Lecture notes: how a small helical binder meets the archaeal protein MoaE

The target is MoaE, a molybdenum cofactor biosynthesis protein from Archaea, possibly shown here as a single domain. MoaE is the large subunit of molybdopterin synthase, which makes a precursor of the molybdenum cofactor. Every structure and every statement about binding in these notes comes from computation, not from an experiment.

Target sequence: MIRVTKNDFSVEEELRHLKNPSVGGIVTFVGVVRAESEERLVDSMEIEVYPEMAEKQLQIIRGEAIKKFSVEEILIVHRYGDLMVGDNIVLIAVSARHRDSAFDACRYVIDELKKRVPIWKKEHTPTGACWVEVGRPDEN

The site combines several surfaces. Trp120 and Trp131 offer broad aromatic faces, and Tyr50, Met53, Val117 and Pro118 add more apolar surface. Charges lie among them: Glu46 and Glu48 are negative, while Lys56, Lys114 and Lys122 are positive. The stretch from Val132 to Gly135 also exposes backbone groups that can hydrogen-bond.

The binder is a minibinder of 88 residues. Its third and fourth helices face the target, with residues 48 to 64 on helix 3 and residues 69 to 87 on helix 4.

Starting design: MKNLKEFIKKLLKKYSEENFEKAKKYLLKEYEYFKELVEKGEFDDEAIEEFFEFMVVVQDIHDNYPELKDFINDLKDKLIAIVKKLEQ

In silico complex, binder last:
Amino acid sequence: MIRVTKNDFSVEEELRHLKNPSVGGIVTFVGVVRAESEERLVDSMEIEVYPEMAEKQLQIIRGEAIKKFSVEEILIVHRYGDLMVGDNIVLIAVSARHRDSAFDACRYVIDELKKRVPIWKKEHTPTGACWVEVGRPDEN
Amino acid sequence: MKNLKEFIKKLLKKYSEENFEKAKKYLLKEYEYFKELVEKGEFDDEAIEEFFEFMVVVQDIHDNYPELKDFINDLKDKLIAIVKKLEQ
């Protein structure tokens, strides 16, 4: 289940889509807009993306993770447009029979999203606006 | 070219102002190519995929080459203008 949208979303409501009798666990990642970035105060965040191509890439990543880790379902909701501090940016939720698979799949989706899907974030501060470095390698 | 990412990375591997200026020229040339396609209404599925790959390259350069920060910020503004035209 993939959605790239300007609309806000409820984590609780989205997670209801993943529950069924065969699911033993749900692992979630929620990205949010922070008040500080690199020691600068952030007023707001602008997120820009080509939604149709982002959804295509997210579907590919989802399919890879389901096959690789044998999880039941992966939900990805990513916002774009104008966001305020504290707003949810992204929900990645993985339902699986076993928690280890769910954690591994969630990590895979997060890492591949950051590498393969250009979702560009511009921070607006009192002194100006700046695109951020968001694809930082965890291990390099 | 299809190997723009590798070419730009090879050029930037050796730190020098000459190589950074060459990289900027190639990145702007690639931007102008996509801008022209949008203006002519010739932005087909293959061009869209190439443009998306270019955006990935630009993000990777932004993440790894702080010397290009101001240039990349300006380039991202230009590329987002193309994205907004494609949404029309």

The first mutant carries D63Q + L79K. It is predicted to destabilize the complex strongly, so the start remains the best design so far. In the start, Asp63 on helix 3 hydrogen-bonds to the backbone of the target's Val134, and Leu79 on helix 4 rests against Trp120. The model finds no reliable placement for the mutant, so its new contacts cannot be read. One plausible factor is Lys79, which puts a charge where an apolar side chain met an aromatic ring.

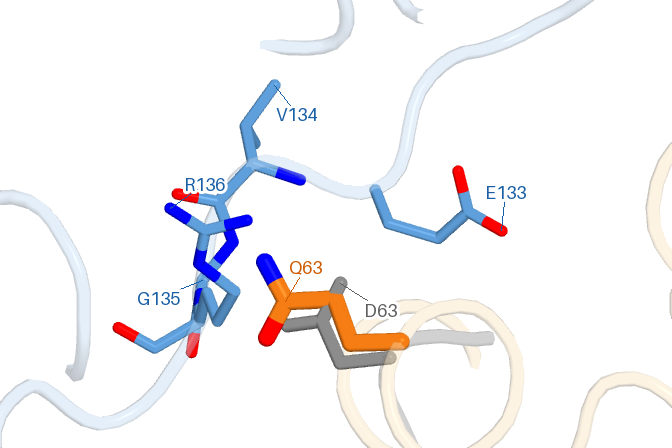
D63Q on the binder, laid onto the earlier design's pose, with the old side chain gray, the new one orange and the target's Glu133, Val134, Gly135 and Arg136 blue. Here and below, any dashes link polar atoms that lie close in one sampled model; the text counts only contacts that most of the models share.

Next comes L28Q + K84R. Predicted affinity rises, and both substitutions are carried forward. Residue 28, on helix 2, has no steady contact with the target before or after. On helix 4, Lys84 forms a salt bridge with the target's Glu48, whereas Arg84 pairs with both Glu46 and Glu48. Binder Gln59 also gains a hydrogen bond to the backbone of Lys114. The second charge pairing at position 84 probably helps, though the two substitutions were not separated.

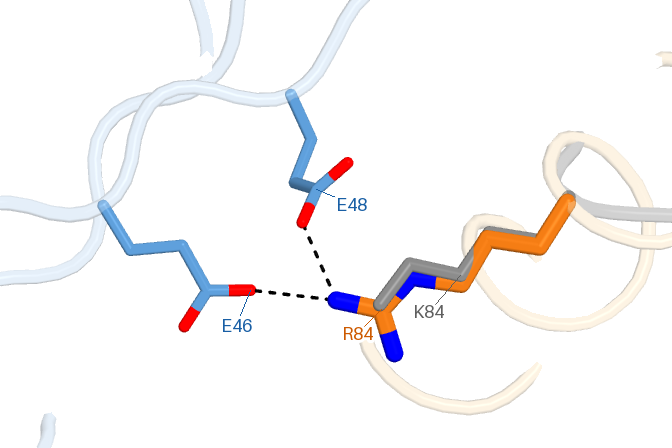
K84R on the binder, with the target's Glu46 and Glu48.

The mutant K76Y + E87A, with both changes on helix 4, is predicted to destabilize the complex, and the best design so far stands. Tyr76 still lies against Trp120 and Trp131, as Lys76 did. Ala87 gives up the contact of Glu87 with the target's Pro51 and only grazes Tyr50, while binder Val58 loses Trp120. Alanine's small size may explain the loss at 87, but the share of each substitution is unknown.

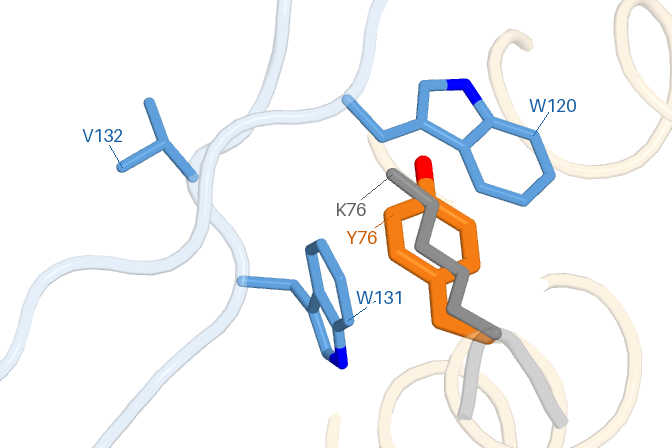
K76Y on the binder, with the target's Trp120, Trp131 and Val132.

Now take H62N + D77K. Predicted affinity falls a long way, and neither substitution is kept. His62 on helix 3 touches Trp131 and Glu133, but Asn62 holds no steady contact. On helix 4, Asp77 has a salt bridge with the target's Lys122 and a hydrogen bond to Trp131; Lys77 keeps only a faint touch on Trp131. Contacts from Gln59 and Asp63 to the Val134 region vanish too. A likely reason is that Lys77 sets a positive charge facing a positive charge.

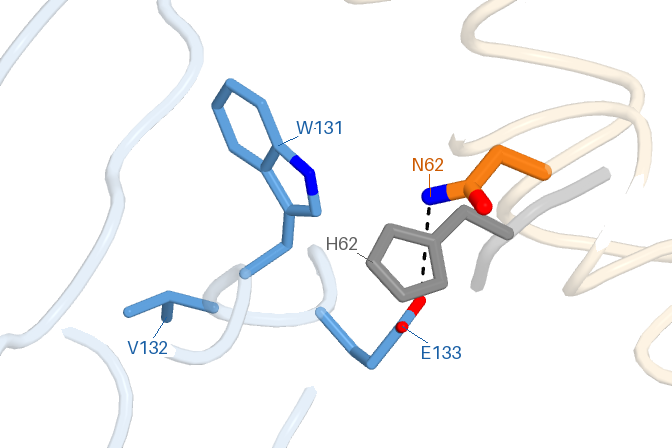
H62N on the binder, with the target's Trp131, Val132 and Glu133.

The same two positions change differently in H62G + D77E. This mutant is predicted to destabilize the complex, though less severely, and the best design so far is unchanged. Glu77 keeps the salt bridge with Lys122 and the hydrogen bond to Trp131, and also lies against that ring. Gly62 has no side chain to reach the target, and the contacts of Val58 with Trp120 and of Asn73 with the Trp131 backbone disappear. Since the acid at 77 still does its work, the lost contacts elsewhere are the likelier cause.

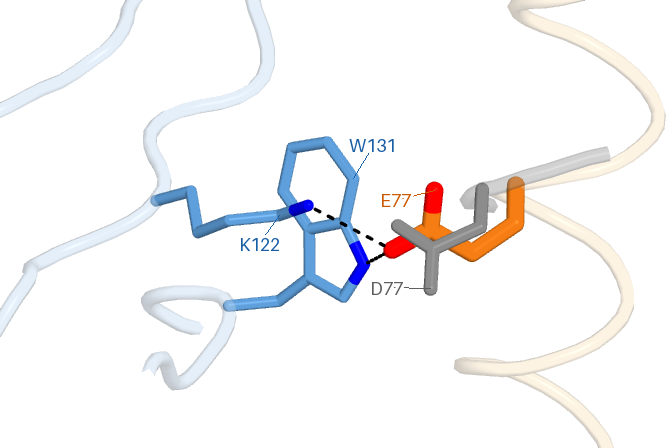
D77E on the binder, with the target's Lys122 and Trp131.

Four substitutions come together in I48Y + M55F + V56D + N73L. The complex is predicted to be strongly destabilized, so nothing is carried forward. Beforehand, Ile48 meets Tyr50 and Met53, Met55 meets Pro118 and Trp120, Val56 meets Pro118, and Asn73 on helix 4 contacts Trp131 and hydrogen-bonds to its backbone. Afterwards no dependable pose emerges. Asp56, which places a charge against apolar Pro118, is a reasonable suspect, but nothing isolates it.

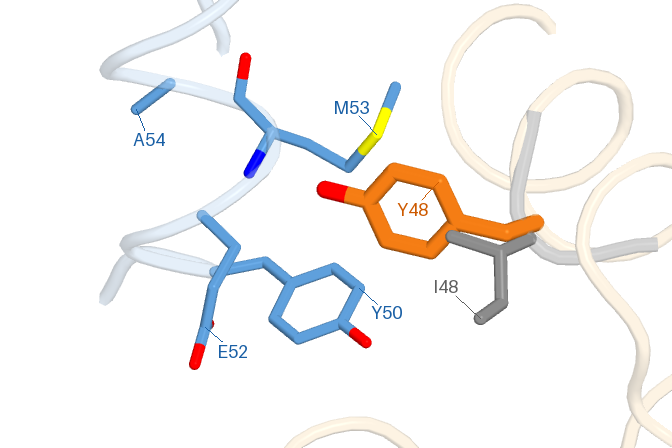
I48Y on the binder, laid onto the earlier design's pose, with the target's Tyr50, Glu52, Met53 and Ala54.

The mutant V58A + Q59K + D63S + K69A also sees predicted affinity fall sharply, leaving the best design so far in place. Ala58 no longer reaches Trp120. Lys59 keeps the hydrogen bond to the Lys114 backbone but exchanges its contacts with Trp120 and Val134 for Val117 and Pro118. Ser63 loses the hydrogen bonds to the backbones of Val134 and Gly135, and Ala69 gives up only a slight touch on Cys130. The smaller side chain at 58 may contribute, alongside the other losses.

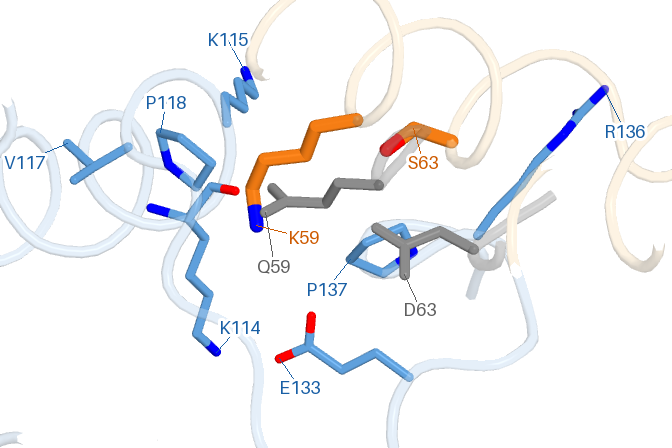
Q59K and D63S on the binder, with the target's Lys114, Lys115, Val117, Pro118, Glu133, Arg136 and Pro137.

In N64W + K76Y, a large aromatic enters helix 3 while position 76 becomes tyrosine again. The complex is predicted to be strongly destabilized, and the best design so far is retained. Trp64 finds Arg136, where Asn64 had no steady contact, and Tyr76 keeps both tryptophans. His62 even gains a hydrogen bond to the Trp131 backbone and a contact with Val132. Only the Val58 contact with Trp120 is lost, so the contacts do not account for so large a fall.

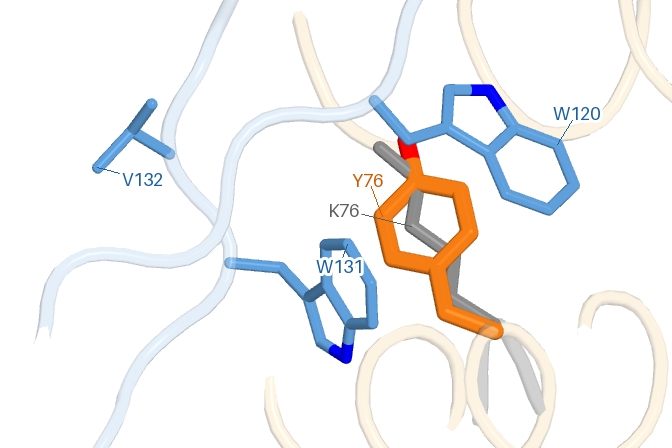
K76Y on the binder, with the target's Trp120, Trp131 and Val132.

Consider K10E + I48R + E53Q + D77E. Predicted affinity rises, and all four substitutions join the best design so far. Residues 10 and 53 have no steady contact with the target in either version. Arg48 replaces Ile48's contacts with Tyr50 and Met53 by a hydrogen bond to Tyr50. Glu77 keeps the salt bridge with Lys122 and adds contact with Trp131. Nearby, Glu49 now meets Met53, and Phe51 and Phe52 meet Tyr50. Arg48's polar, hydrogen-bonding side chain may suit the tyrosine, but the gain belongs to the set.

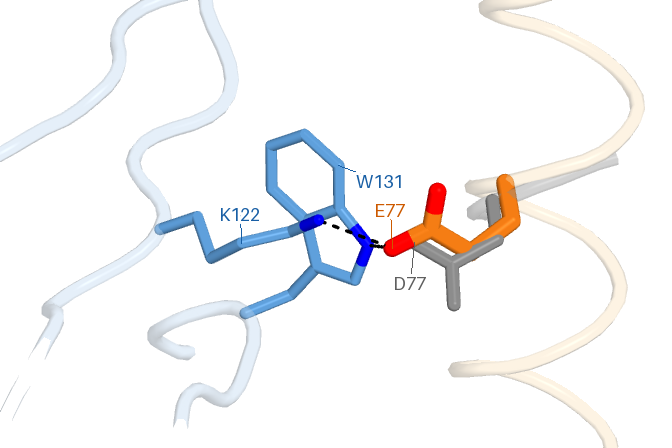
D77E on the binder, with the target's Lys122 and Trp131.

From this new reference, E49K + V56I + L86F + E87D is predicted to destabilize the complex, and none of it is kept. Lys49 still touches Met53 but loses Glu49's salt bridge with the target's Lys56. Ile56 keeps Pro118 and adds Arg116. Phe86 only brushes Tyr50 and Glu52, whereas Leu86 sat firmly on Tyr50, and Asp87 trades Pro51 for a hydrogen bond to Tyr80. The like charges of Lys49 and Lys56 offer one probable reason.

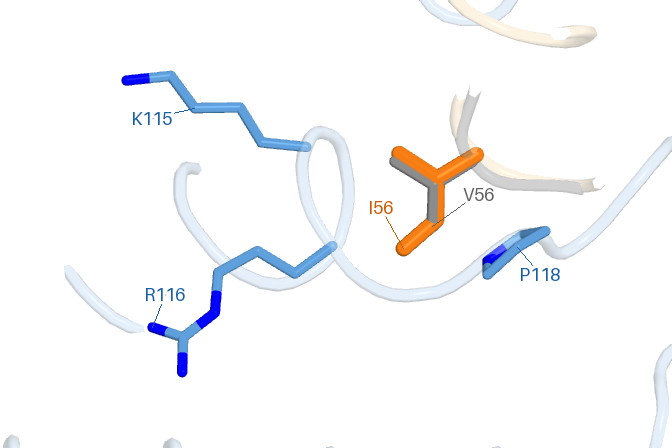
V56I on the binder, with the target's Lys115, Arg116 and Pro118.

The mutant R48F + L79F has its predicted affinity fall steeply, so the best design so far is untouched. Arg48 had its hydrogen bond to Tyr50 and Leu79 its contact with Trp120, but the mutant yields no trustworthy pose. Phenylalanine is bulkier than leucine, and position 79 may lack room for it.

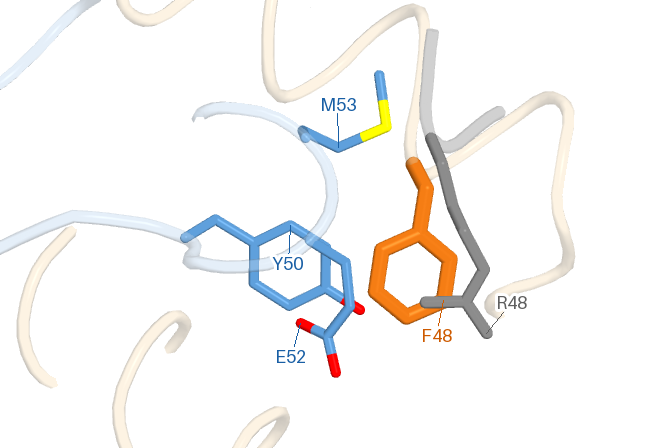
R48F on the binder, with the target's Tyr50, Glu52 and Met53.

With R48N + F51Y + M55L + Q59Y, all on helix 3, the complex is again predicted to be strongly destabilized, and the changes are dropped. At stake are Arg48 and Phe51 on Tyr50, Met55 on Pro118 and Trp120, and Gln59, which hydrogen-bonds to Trp120 and to the Lys114 backbone. With the mutant's placement unresolved and four residues altered, the contacts cannot say which change matters.

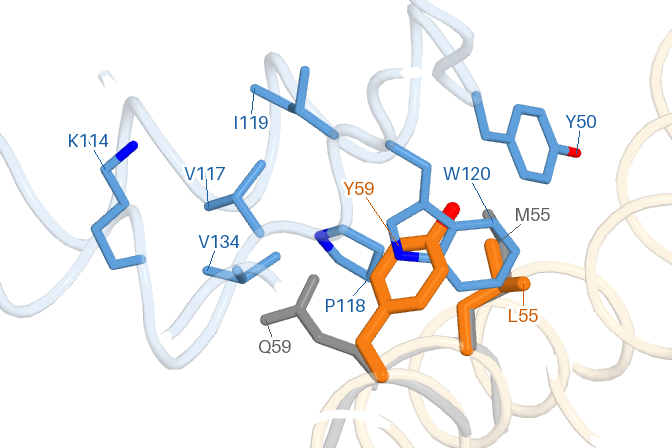
Q59Y and M55L on the binder, laid onto the earlier design's pose, with the target's Tyr50, Lys114, Val117, Pro118, Ile119, Trp120 and Val134.

Another set, H62F + K76P + E77G + L79K, falls mostly on helix 4. It is predicted to destabilize the complex strongly, and the best design so far holds. The contacts at risk are His62 with Trp131 and Glu133, Lys76 with both tryptophans, Glu77 with Lys122 and Trp131, and Leu79 with Trp120. No reliable pose replaces them. Proline tends to disrupt a helix, so Pro76 could disturb the whole contact surface.

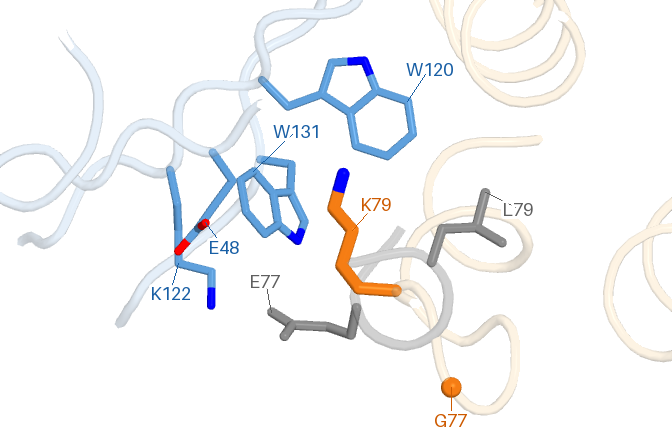
L79K and E77G on the binder, laid onto the earlier design's pose, with the target's Glu48, Trp120, Lys122 and Trp131.

For E49S + V58I + H62K + K76M, predicted affinity drops heavily, and no substitution is retained. Before the change, Glu49 pairs with Lys56, Val58 meets Trp120, His62 meets Trp131 and Glu133, and Lys76 lies on both tryptophans. The mutant has no dependable pose. Ser49 carries no charge to pair with Lys56, which may be part of the cause.

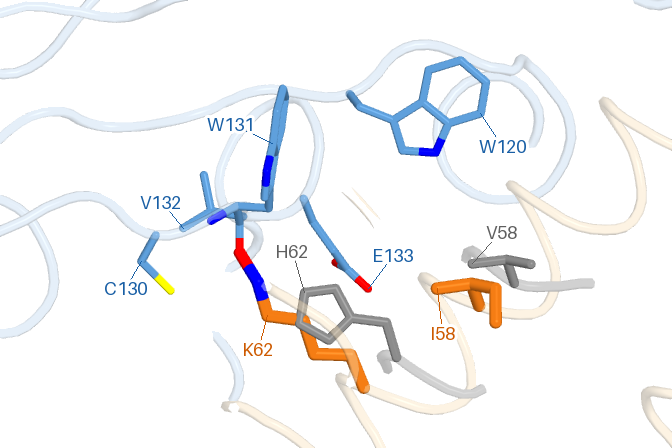
H62K and V58I on the binder, with the target's Trp120, Cys130, Trp131, Val132 and Glu133.

The mutant F43H + Q59Y + D63G + L86A is predicted to destabilize the complex strongly, so the best design so far stays. His43, in a loop, loses a faint touch on Tyr50. Tyr59 keeps the Lys114 backbone hydrogen bond and spreads over Val117, Pro118, Trp120 and Val134, but loses the hydrogen bond to Trp120. Gly63 and Ala86 reach nothing steadily. A new salt bridge from Lys69 to Glu133 does not compensate. Alanine is probably too small to replace Leu86 against Tyr50.

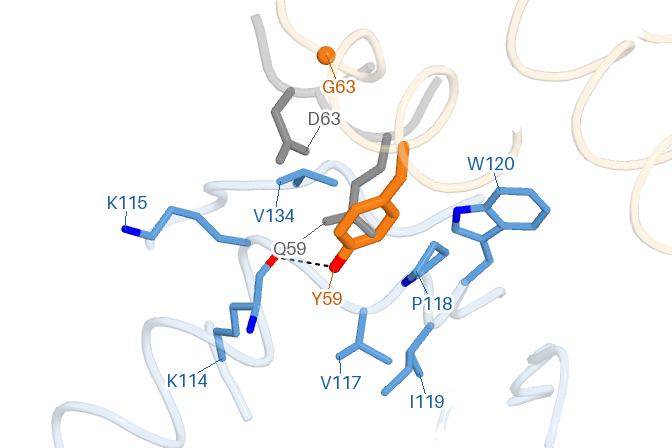
Q59Y and D63G on the binder, with the target's Lys114, Lys115, Val117, Pro118, Ile119, Trp120 and Val134.

Only two residues change in F51R + I80V, yet predicted affinity falls far, and the best design so far remains. Val80 keeps Ile80's contacts with Glu48, Trp120 and Trp131. Arg51 stays against Tyr50 and hydrogen-bonds to it, but Arg48 loses its own hydrogen bond there, Leu86 leaves Tyr50, and Phe52 leaves Val117. Exchanging an aromatic for a charged side chain at 51 may unsettle these neighbors.

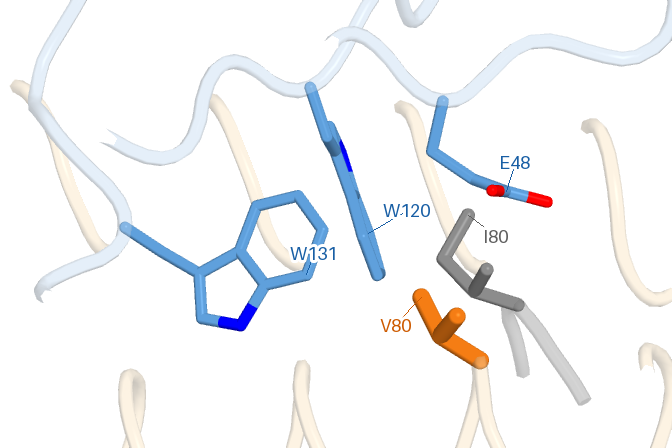
I80V on the binder, with the target's Glu48, Trp120 and Trp131.

The mutant D60E + H62G + D63R + E77D leaves predicted affinity about level, and the best design so far is not replaced. Residue 60 has no steady contact in either form. Gly62 barely reaches Glu133, and Arg63 makes only light touches where Asp63 had backbone hydrogen bonds to Val134 and Gly135. Asp77 retains the salt bridge with Lys122 and the hydrogen bond to Trp131. Keeping an acid at 77 may help explain why so little changes.

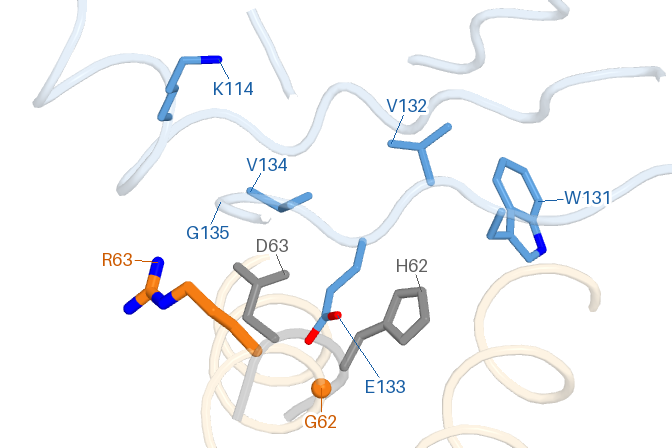
D63R and H62G on the binder, with the target's Lys114, Trp131, Val132, Glu133, Val134 and Gly135.

In E49A + K76F + E77F + R84F, four polar or charged residues become apolar. The complex is predicted to be strongly destabilized, and the best design so far is kept. Glu49 had paired with Lys56, Glu77 with Lys122, and Arg84 with Glu46 and Glu48, while Lys76 lay on the tryptophans. No clear pose survives. The removal of three charged partners together is a likely cause.

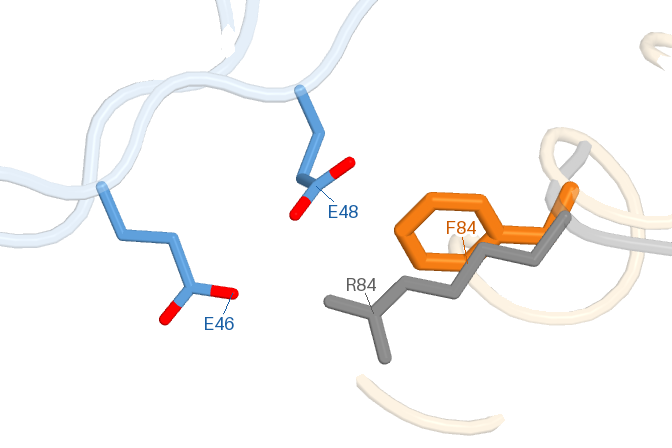
R84F on the binder, with the target's Glu46 and Glu48.

With M55F + R84K, predicted affinity again falls far, and neither change is adopted. Phe55 still contacts Pro118 and Trp120. Lys84 keeps Glu48 but loses Glu46, while Gln59 lets go of Trp120 and Ile80 of Trp131. The lost pairing at 84 may contribute, but Lys84 was also present in the start, so it hardly explains the whole drop.

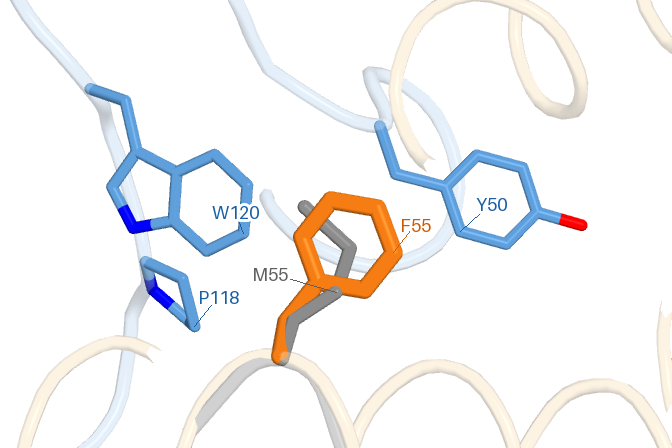
M55F on the binder, with the target's Tyr50, Pro118 and Trp120.

The overall best is therefore the design carrying L28Q + K84R + K10E + I48R + E53Q + D77E, which is predicted to bind better than the start.

Final design: MKNLKEFIKELLKKYSEENFEKAKKYLQKEYEYFKELVEKGEFDDEAREEFFQFMVVVQDIHDNYPELKDFINDLKEKLIAIVRKLEQ

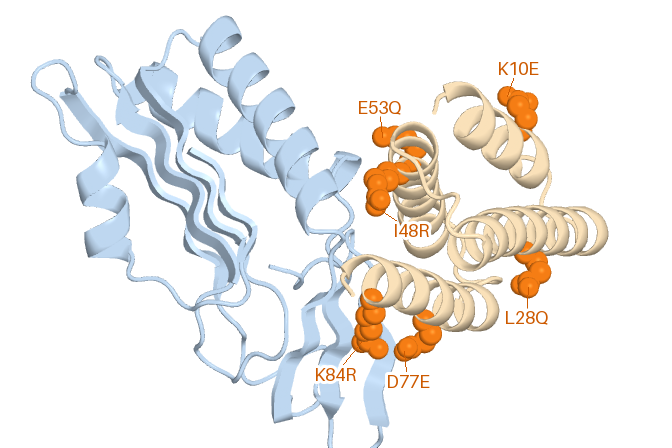
The whole final complex, with the target pale blue, the binder pale orange and the side chains that differ from the start shown as orange spheres.

What does this target want from a binder? The predictions favor an apolar core framed by matched charges. Leu79, Val58 and Ile80 serve the Trp120 and Trp131 surface, Met55 and Val56 meet Pro118, and Phe51, Phe52 and Leu86 gather around Tyr50. Every replacement tried among these residues came in a mutant predicted to be worse, though always with company, and Phe52 was never varied. At 79, both lysine and phenylalanine appear only in steep falls, so a medium-sized apolar side chain looks safest.

Around that core, the predictions favor arginine at 84 for Glu46 and Glu48, an acid at 77 for Lys122, and glutamate at 49 for Lys56. Aspartate and glutamate both keep the salt bridge at 77. At 48, arginine sits in the best design and isoleucine served in the start, while tyrosine, phenylalanine and asparagine appear only in mutants that fell. Gln59 is worth keeping for its hydrogen bonds to Trp120 and the Lys114 backbone.

Positions 62 and 63 call for more caution: their contacts look useful, yet glycine and arginine there coincided with no real change in one mutant. Lys76 is best left alone, although tyrosine preserves its contacts. What to avoid is a lysine facing Lys56 or Lys122, a charge against the apolar core, and proline within a contact helix.